# A nanobody against the uL11 C-terminal domain: a review of replacements

The site poses a problem of mixed chemistry. Aspartates and glutamates lie beside a small hydrophobic patch, among loops that expose asparagines and bare backbone. A binder has to cover the nonpolar part while compensating any polar group it shields from water.

The target is a large ribosomal subunit protein uL11 C-terminal domain-containing protein from diatoms (Bacillariophyta), possibly just one domain of it, and the binder is a nanobody (VHH). Every structure and outcome here is computed, and nothing has been measured.

Target sequence: MTPSASSLVMKALNEPVRDRKKEKNIVHNGNITLDQVIDIARQMRERSMAKELSGTVKEILGTANSIGCTVNGENPRDVQSAIDDGEVEIPDE

Starting nanobody: QVQLVESGGALVQPGGSLRLSCAASGFTVEYYNPRWYRQAPGKEREWVAGMWAGSSVISYEDSVKGRFTISRDDARNTVYLQMNSLKPEDTAVYYCNVKNFNEYWGQGTQVTVSS

The two are predicted to dock like this:
Amino acid sequence: MTPSASSLVMKALNEPVRDRKKEKNIVHNGNITLDQVIDIARQMRERSMAKELSGTVKEILGTANSIGCTVNGENPRDVQSAIDDGEVEIPDE
Amino acid sequence: QVQLVESGGALVQPGGSLRLSCAASGFTVEYYNPRWYRQAPGKEREWVAGMWAGSSVISYEDSVKGRFTISRDDARNTVYLQMNSLKPEDTAVYYCNVKNFNEYWGQGTQVTVSS
Repeated sequence: MTPSASSLVMKALNEPVRDRKKEKNIVHNGNITLDQVIDIARQMRERSMAKELSGTVKEILGTANSIGCTVNGENPRDVQSAIDDGEVEIPDE
Repeated sequence: QVQLVESGGALVQPGGSLRLSCAASGFTVEYYNPRWYRQAPGKEREWVAGMWAGSSVISYEDSVKGRFTISRDDARNTVYLQMNSLKPEDTAVYYCNVKNFNEYWGQGTQVTVSS
């Protein structure tokens, strides 16, 4: 059984408990790191129609946006734009 | 009082090196995504390099790859840009930026590469 993208994002959201006071100041639905997004993209590579890992990463960022979580404290749409602008280098693999 | 303060800008000869520092006060830089930008006279500000908090992802604009290195020292609450093999085209005001939910900018430091 292959996990869905949203299930992998939700699993990543449950991993770290960093600072209880910051939970109220971050986002309602939590925060994940860019390394976690890349990891999820690697797991989902076969199910992605994107030619490159960066395209799969952008798909996972879309899922994060739908869930309402942030990535490294930033809006997932802003991270997608940074990838499109060449400001984020995603590994080939 | 939140501040980012850049330092280290100077006049250097082509092929030279400089290290820019960006010291943060009033907040902990560890939780932010640091970036360096630059603005040459008459041009728009352009992104140079960036890091992501808690991540191994580090990125550089194509013209500086292999010559510039962004880094940080969280114990000193400071971000760095090591610039090697400097060229006249690197002449600009360099700005430090950090972002997560908040975004802070420094005032800039002038780098001039000229004979």

Residues are numbered sequentially along each chain, not by an antibody scheme. In the starting model, CDR1 meets target Lys22, Asn72 and Glu74. CDR2 covers target Leu34, Val79 and Val88 and hydrogen-bonds to Asp35, while CDR3 lies around target Gly73 and reaches Asp78. Each design alters the working design, the best one so far, and is compared with it. All replacements are in the binder.

## 1. Tyr31 to Asp

Against the working design, Tyr31 to Asp gives stronger predicted binding. This CDR1 tyrosine packs against target Lys22, whereas the aspartate has no lasting contact with the target, so the contacts do not explain the gain. A longer-range attraction between the new negative charge and that lysine is one possibility. Asp31 is carried forward.

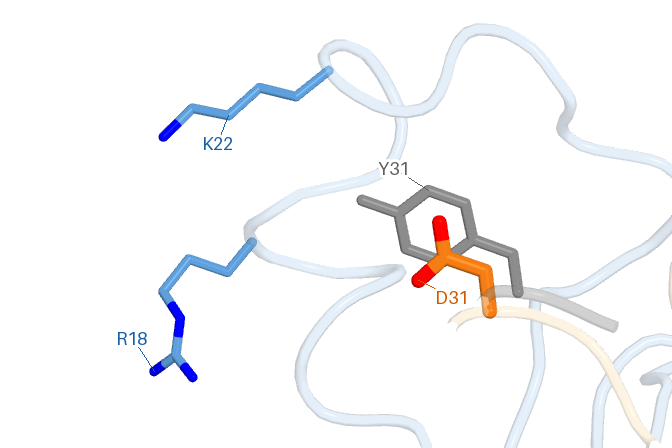
Tyr31 to Asp beside target Arg18 and Lys22, with the old side chain in gray, the new one in orange and target residues in blue. Only one of the repeated predictions is pictured each time, with dashes for its possible hydrogen bonds; only those that persist from model to model count as bonds in the text.

## 2. Ser55 to Gly

In this model, Ser55 to Gly appears to leave the binder far worse at binding the target. The CDR2 serine hydrogen-bonds to target Asp35, and with glycine the binder cannot be placed reliably. Losing the hydroxyl probably matters, and glycine may also loosen the loop. Ser55 stays.

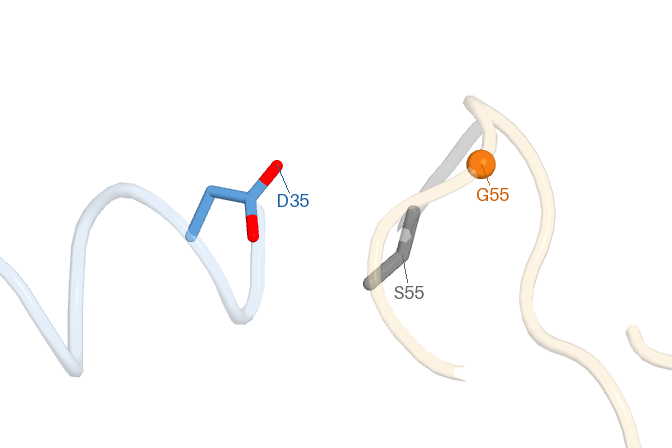
Ser55 to Gly, shown with target Asp35.

## 3. Asn33 to Thr and Ser59 to Arg

Together, Asn33 to Thr and Ser59 to Arg push predicted binding sharply downward. Asn33 in CDR1 hydrogen-bonds to target Asn72, both backbone and side chain, and to Glu74. Ser59 in CDR2 rests against target Val88 and Glu89 and bonds to the latter's backbone. No dependable complex emerges with the new pair. Threonine may be too short, or arginine too bulky despite its complementary charge, but the effects cannot be separated. Neither is kept.

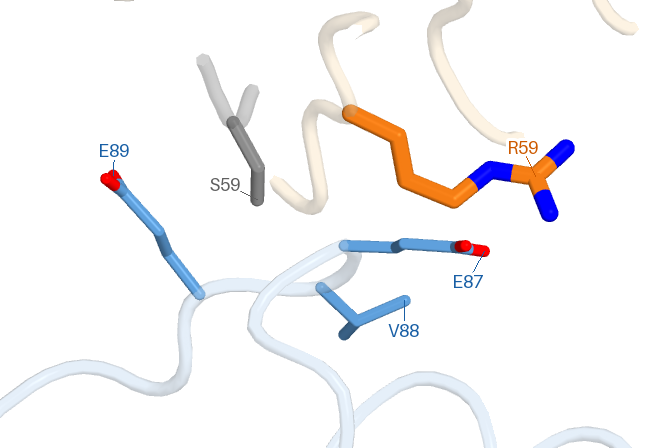
Ser59 to Arg, shown with target Glu87, Val88 and Glu89.

## 4. Trp52 to Phe and Phe101 to Leu

When Trp52 to Phe and Phe101 to Leu go into the binder, predicted affinity rises. In CDR2, Phe52 retains tryptophan's packing against target Leu34, Asn72, Val79 and Val88 but no longer touches Glu74. In CDR3, Leu101 keeps the contact with target Thr70 and the backbone-to-backbone hydrogen bond with Gly73, while giving up packing on Val27 and Gly73.

Elsewhere, binder Ser56 gains a hydrogen bond to target Asp35 and binder Lys99 packs against target Asp78, though binder Asn33 loses its bond to the target Asn72 side chain. Smaller hydrophobic groups may let the loops settle better, but neither replacement can be credited alone. Both join the working design.

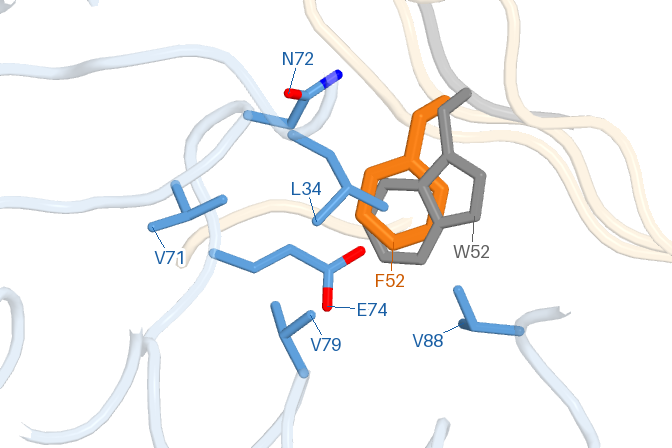
Trp52 to Phe among target Leu34, Val71, Asn72, Glu74, Val79 and Val88.

## 5. Leu101 to Met

Leu101 to Met is about equivalent to the working design in predicted binding. Methionine preserves the packing on target Thr70 and the backbone bond with Gly73, and it also reaches Glu74 and Asn75. Laying a nonpolar chain against these polar residues apparently adds little. Leu101 remains.

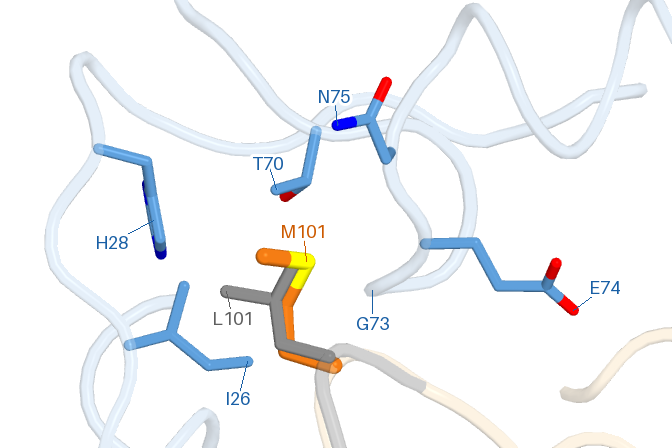
Leu101 to Met near target Thr70, Gly73, Glu74 and Asn75.

## 6. Pro34 to Gly

Pro34 to Gly appears, in the model, to make the binder worse at binding. Neither residue keeps a contact with the target, so any explanation is indirect. This CDR1 position lies between binder Asn33 and Arg35, which both engage target Glu74, and proline's rigid ring may hold them in position better than flexible glycine does. Pro34 is retained.

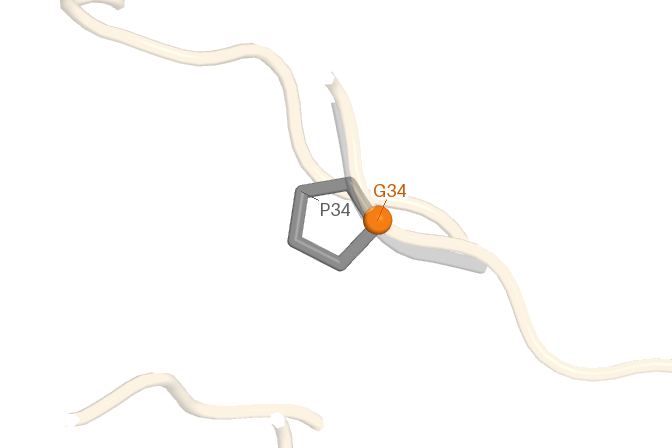
Pro34 to Gly, with no target residue close enough to draw.

## 7. Ala53 to Leu

Ala53 to Leu moves predicted binding downward. Both residues hydrogen-bond to target Asn72 through their CDR2 backbone, and binder Leu101 even picks up packing on target Asn75. The contacts therefore offer no clear cause. A large hydrophobic side chain with no new partner may simply be a poor fit beside a polar loop. The replacement is dropped.

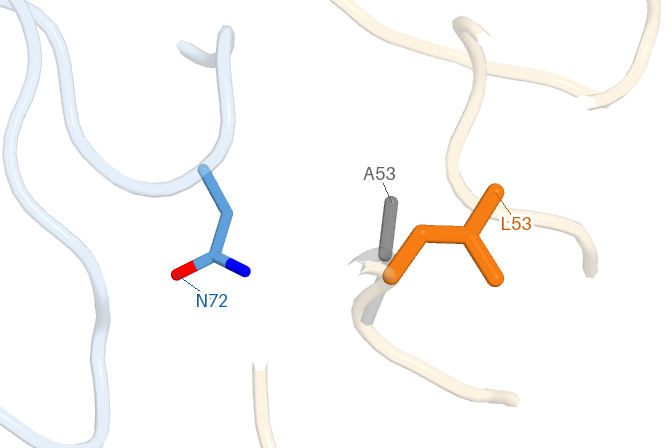
Ala53 to Leu beside target Asn72.

## 8. Asn33 to Pro

With Asn33 to Pro in the binder, predicted affinity falls steeply. In the working design the asparagine hydrogen-bonds to target Glu74 and the backbone of Asn72, while the variant has no well-defined binding position. Proline cannot donate hydrogen bonds, and placing it directly before binder Pro34 may also distort CDR1. Asn33 stays.

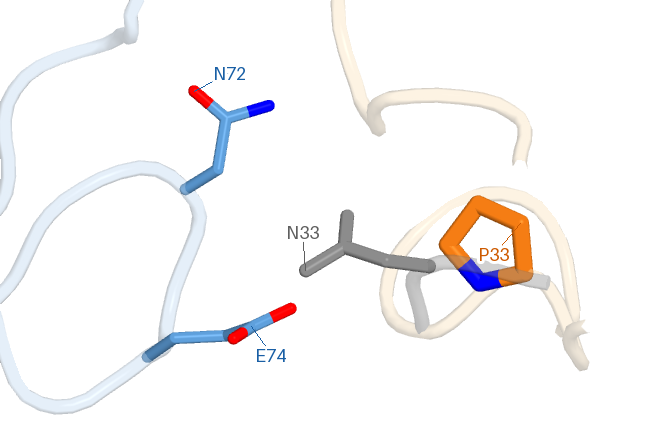
Asn33 to Pro, with the variant laid onto the earlier design's pose beside target Asn72 and Glu74.

## 9. Phe27 to Val and Leu101 to His

Compared with the working design, Phe27 to Val with Leu101 to His is predicted to bind about equally well. Binder position 27, in CDR1, has no persistent target contact in either form. His101 packs on target Ile26 instead of Thr70 and keeps the backbone bond with Gly73, while binder Lys99 loses its packing on target Asp78. As with methionine, position 101 seems accommodating while that backbone bond survives, although the two replacements could be offsetting each other. Neither is adopted.

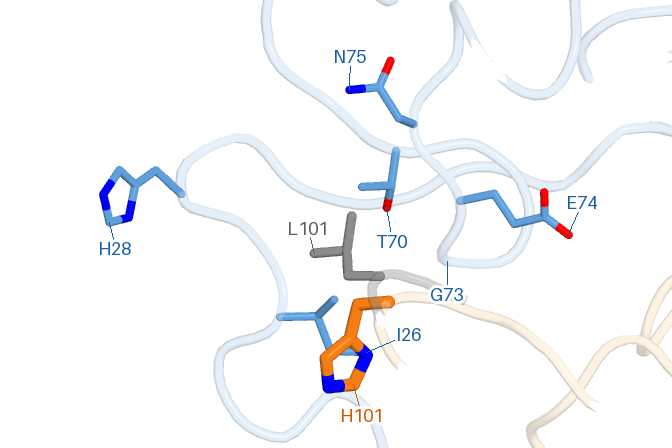
Leu101 to His near target Ile26, His28, Thr70 and Gly73.

## 10. Asn102 to Gly

In this model, Asn102 to Gly seems to leave the binder less able to bind. Neither residue holds on to the target, yet contacts shift around the interface. In the same CDR3 loop, Lys99 stops packing on target Asp78 and Asn100 on target Gly73. In CDR2, Ser56 loses a hydrogen bond to target Asp35, while Ser59 gains one to the target Glu87 backbone. A more flexible CDR3 plausibly seats the binder less well. Asn102 is kept.

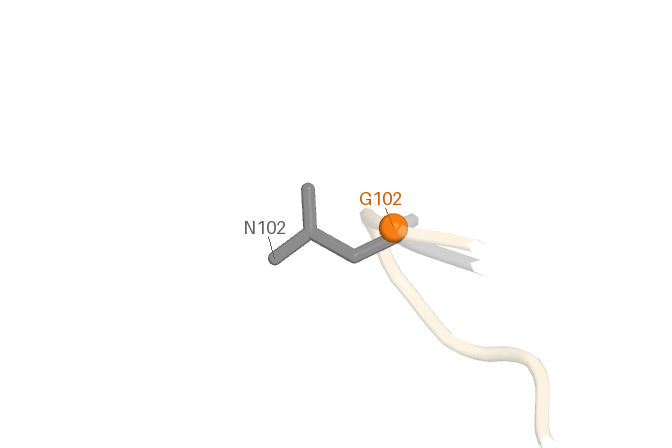
Asn102 to Gly, with the old binder laid onto the new pose and no target residue close enough to draw.

## 11. Glu30 to Gly and Phe52 to Asp

Glu30 to Gly and Phe52 to Asp together drive predicted binding far downward. Glu30 in CDR1 has no regular target partner, and glycine only grazes target Lys21. Asp52 packs against and hydrogen-bonds to target Asn72 but abandons Leu34, Val79 and Val88. Binder Ala53 loses its backbone bond to target Asn72, and binder Ser55 and Ser56 lose bonds to target Asp35, though binder Leu101 gains packing on target Asn75.

Putting a carboxylate at a hydrophobic patch ringed by acids is the likelier cause, but the glycine's share is unknown. Both replacements are discarded.

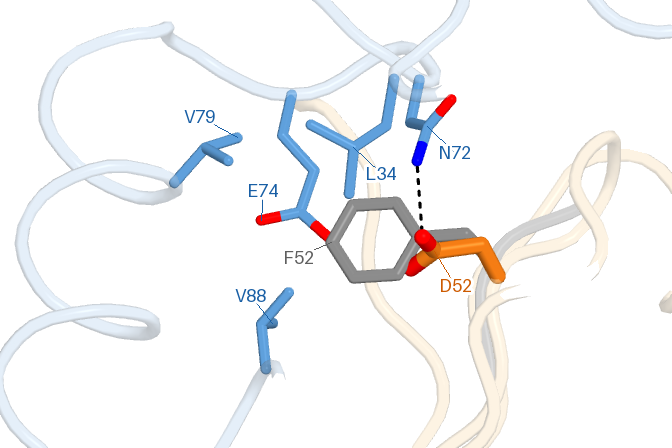
Phe52 to Asp among target Leu34, Asn72, Glu74, Val79 and Val88.

## 12. Asn33 to Asp

When Asn33 to Asp enters the binder, predicted affinity drops sharply. The asparagine's bonds to target Glu74 and the Asn72 backbone give way to a complex too uncertain to interpret. Aspartate has nearly the same shape, but it lacks the amide's donor group and would bring a negative charge up to target Glu74. Together with the proline result, this suggests that hydrogen-bond donation matters here. Asn33 remains.

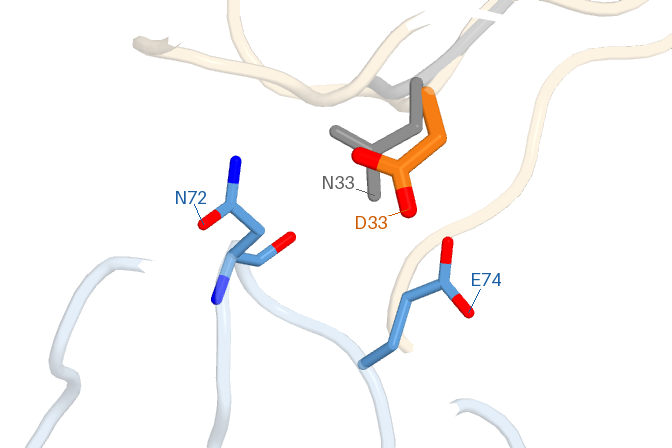
Asn33 to Asp, with the variant laid onto the earlier design's pose beside target Asn72 and Glu74.

## 13. Arg35 to Tyr

Against the working design, Arg35 to Tyr gives much weaker predicted binding. This CDR1 arginine forms a salt bridge with target Glu74, and with tyrosine the model finds no convincing placement. The replacement removes a positive charge facing an acidic surface and substitutes a rigid ring, either of which could be responsible. Arg35 stays.

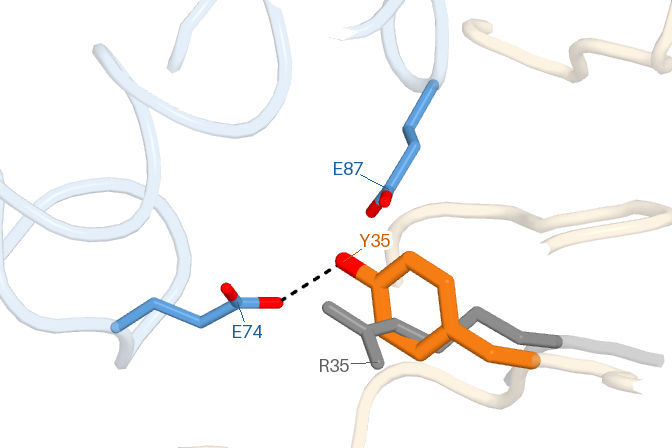
Arg35 to Tyr, shown with target Glu74 and Glu87.

## 14. Ser55 to Met

The model suggests that Ser55 to Met leaves the binder worse at binding. Methionine gives up the hydrogen bond to target Asp35 and finds no lasting contact in return. Binder Ser56 loses its backbone bond to the same aspartate, and binder Phe52 exchanges packing on target Val88 for Glu74. Since glycine also fares poorly, the missing hydroxyl is a better common explanation than size. The working design is unchanged.

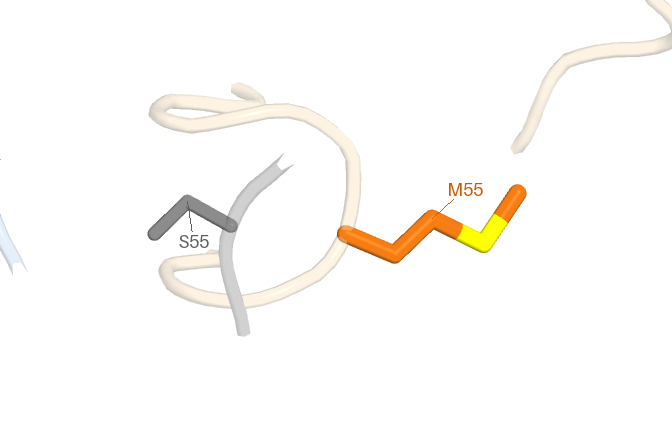
Ser55 to Met, with the old binder laid onto the new pose and no target residue close enough to draw.

## 15. Ala53 to Ser

Ala53 to Ser pushes predicted binding upward. The backbone bond to target Asn72 persists, and the hydroxyl makes no contact of its own with the target. Binder Asn33 regains its bond to the target Asn72 side chain, while binder Arg35 loses the salt bridge to target Glu74, so that bridge appears dispensable in this setting. Given leucine's result, a small polar residue seems to suit position 53, perhaps through a subtle adjustment around target Asn72. Ser53 is carried forward.

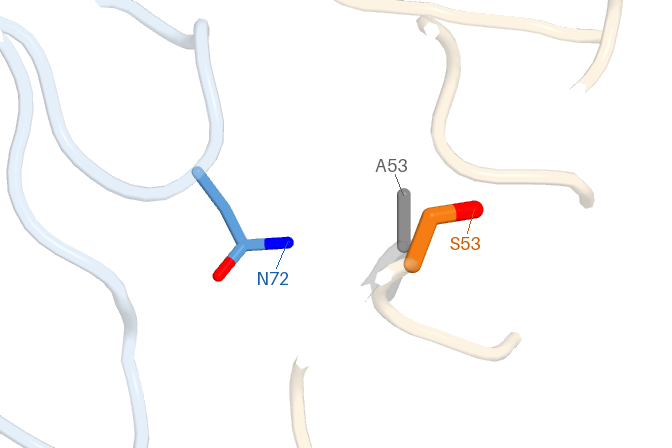
Ala53 to Ser beside target Asn72.

## 16. Asn33 to Arg and Lys99 to Arg

Put Asn33 to Arg and Lys99 to Arg into the binder, and predicted affinity falls a long way. Asn33 bonds to target Asn72 and Glu74, while Lys99 in CDR3 packs on target Glu74 and Asp78 and forms a salt bridge with the latter. The variant yields no trustworthy arrangement. Arginine complements these acids in charge but may be too large to fit. Earlier results cast suspicion on position 33, and Arg99 is not tested alone. Neither is kept.

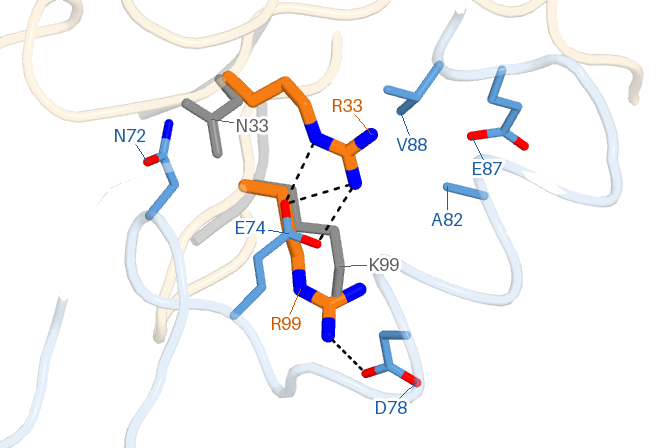
Asn33 to Arg and Lys99 to Arg, shown with target residues including Asn72, Glu74 and Asp78.

## 17. Ser55 to Lys

Relative to the working design, Ser55 to Lys is predicted to bind much more weakly. Despite its charge, lysine does not pair with target Asp35 or settle against any other target residue, and the serine's hydrogen bond is gone. Binder Ser56 loses its backbone bond to that aspartate, and binder Lys99 its packing on target Asp78. Binder Arg35 and Phe52 re-engage target Glu74 without making up the loss. A short, well-placed hydroxyl seems more useful here than opposite charge. Ser55 stays.

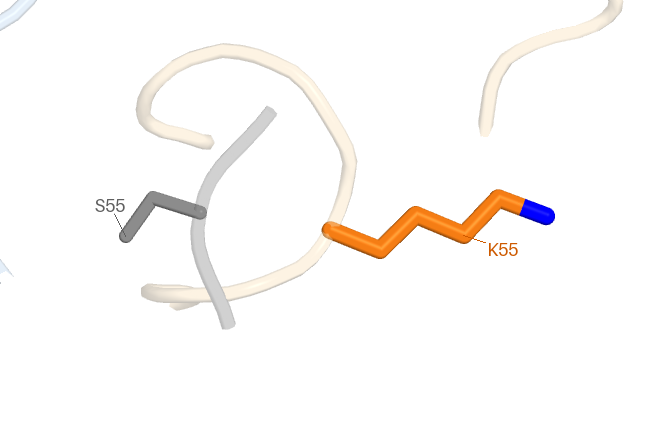
Ser55 to Lys, with the old binder laid onto the new pose and no target residue close enough to draw.

## 18. Tyr32 to Thr

In this model, Tyr32 to Thr appears to leave the binder far worse at binding. Neither CDR1 side chain is in sustained contact with the target. Binder Leu101 loses its packing on target Thr70, and binder Arg35 recovers its salt bridge to target Glu74, shifts that hardly explain so large a fall. The aromatic ring may support the loops from within the nanobody. Tyr32 is retained.

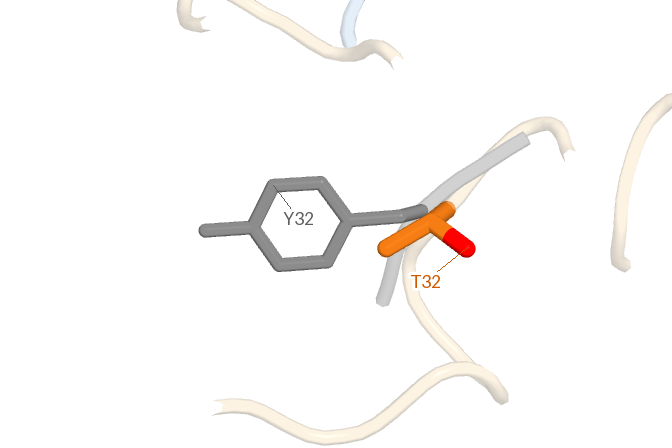
Tyr32 to Thr, with no target residue close enough to draw.

## The resulting nanobody

The best overall is design 15, which carries Tyr31 to Asp, Trp52 to Phe, Ala53 to Ser and Phe101 to Leu. It is predicted to bind far better than the starting nanobody, though its modelled interface is only moderately certain.

Final nanobody: QVQLVESGGALVQPGGSLRLSCAASGFTVEDYNPRWYRQAPGKEREWVAGMFSGSSVISYEDSVKGRFTISRDDARNTVYLQMNSLKPEDTAVYYCNVKNLNEYWGQGTQVTVSS

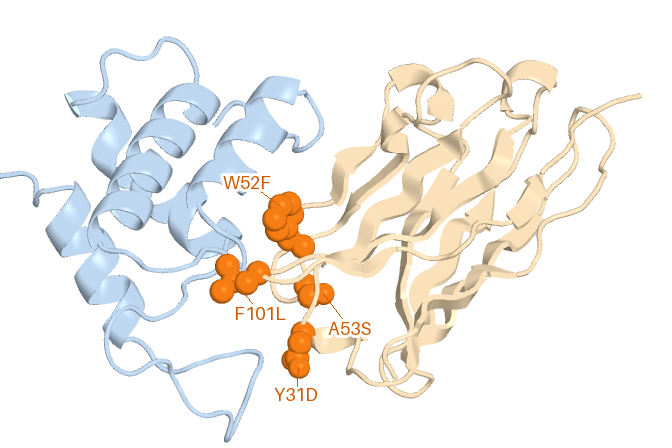
The whole final complex, with the target in pale blue, the binder in pale orange and the side chains that differ from the start as orange spheres.

## What this target wants from a binder

The predictions favor short, neutral hydrogen-bond donors at two places: binder Asn33 against target Asn72 and Glu74, and binder Ser55, accompanied by Ser56, against target Asp35. Every design that replaces Asn33 or Ser55 does worse. Between these polar anchors, they favor an aromatic side chain at binder position 52, where phenylalanine covers target Leu34 and Val88, with a small residue, preferably serine, at position 53.

Positive charge suits binder Arg35 and Lys99 near target Glu74 and Asp78, although the arginine's salt bridge is absent from the final model. Binder position 101 is more permissive, with leucine, methionine and histidine all preserving the backbone bond to target Gly73. Aspartate is preferred to tyrosine at binder position 31. Along the edge, binder Trp47 packs on target Glu87, and binder Ser59 and Lys65 engage target Glu89. Binder Asp62 also lies close to that glutamate, a possible repulsion that remains untested.

The predictions argue against acidic residues at binder position 33 and probably 52, bulky ones at 53 and 55, and adding long basic side chains merely because the site is acidic. They also favor keeping binder Tyr32, Pro34 and Asn102, which make no steady contact with the target but may shape the loops that do.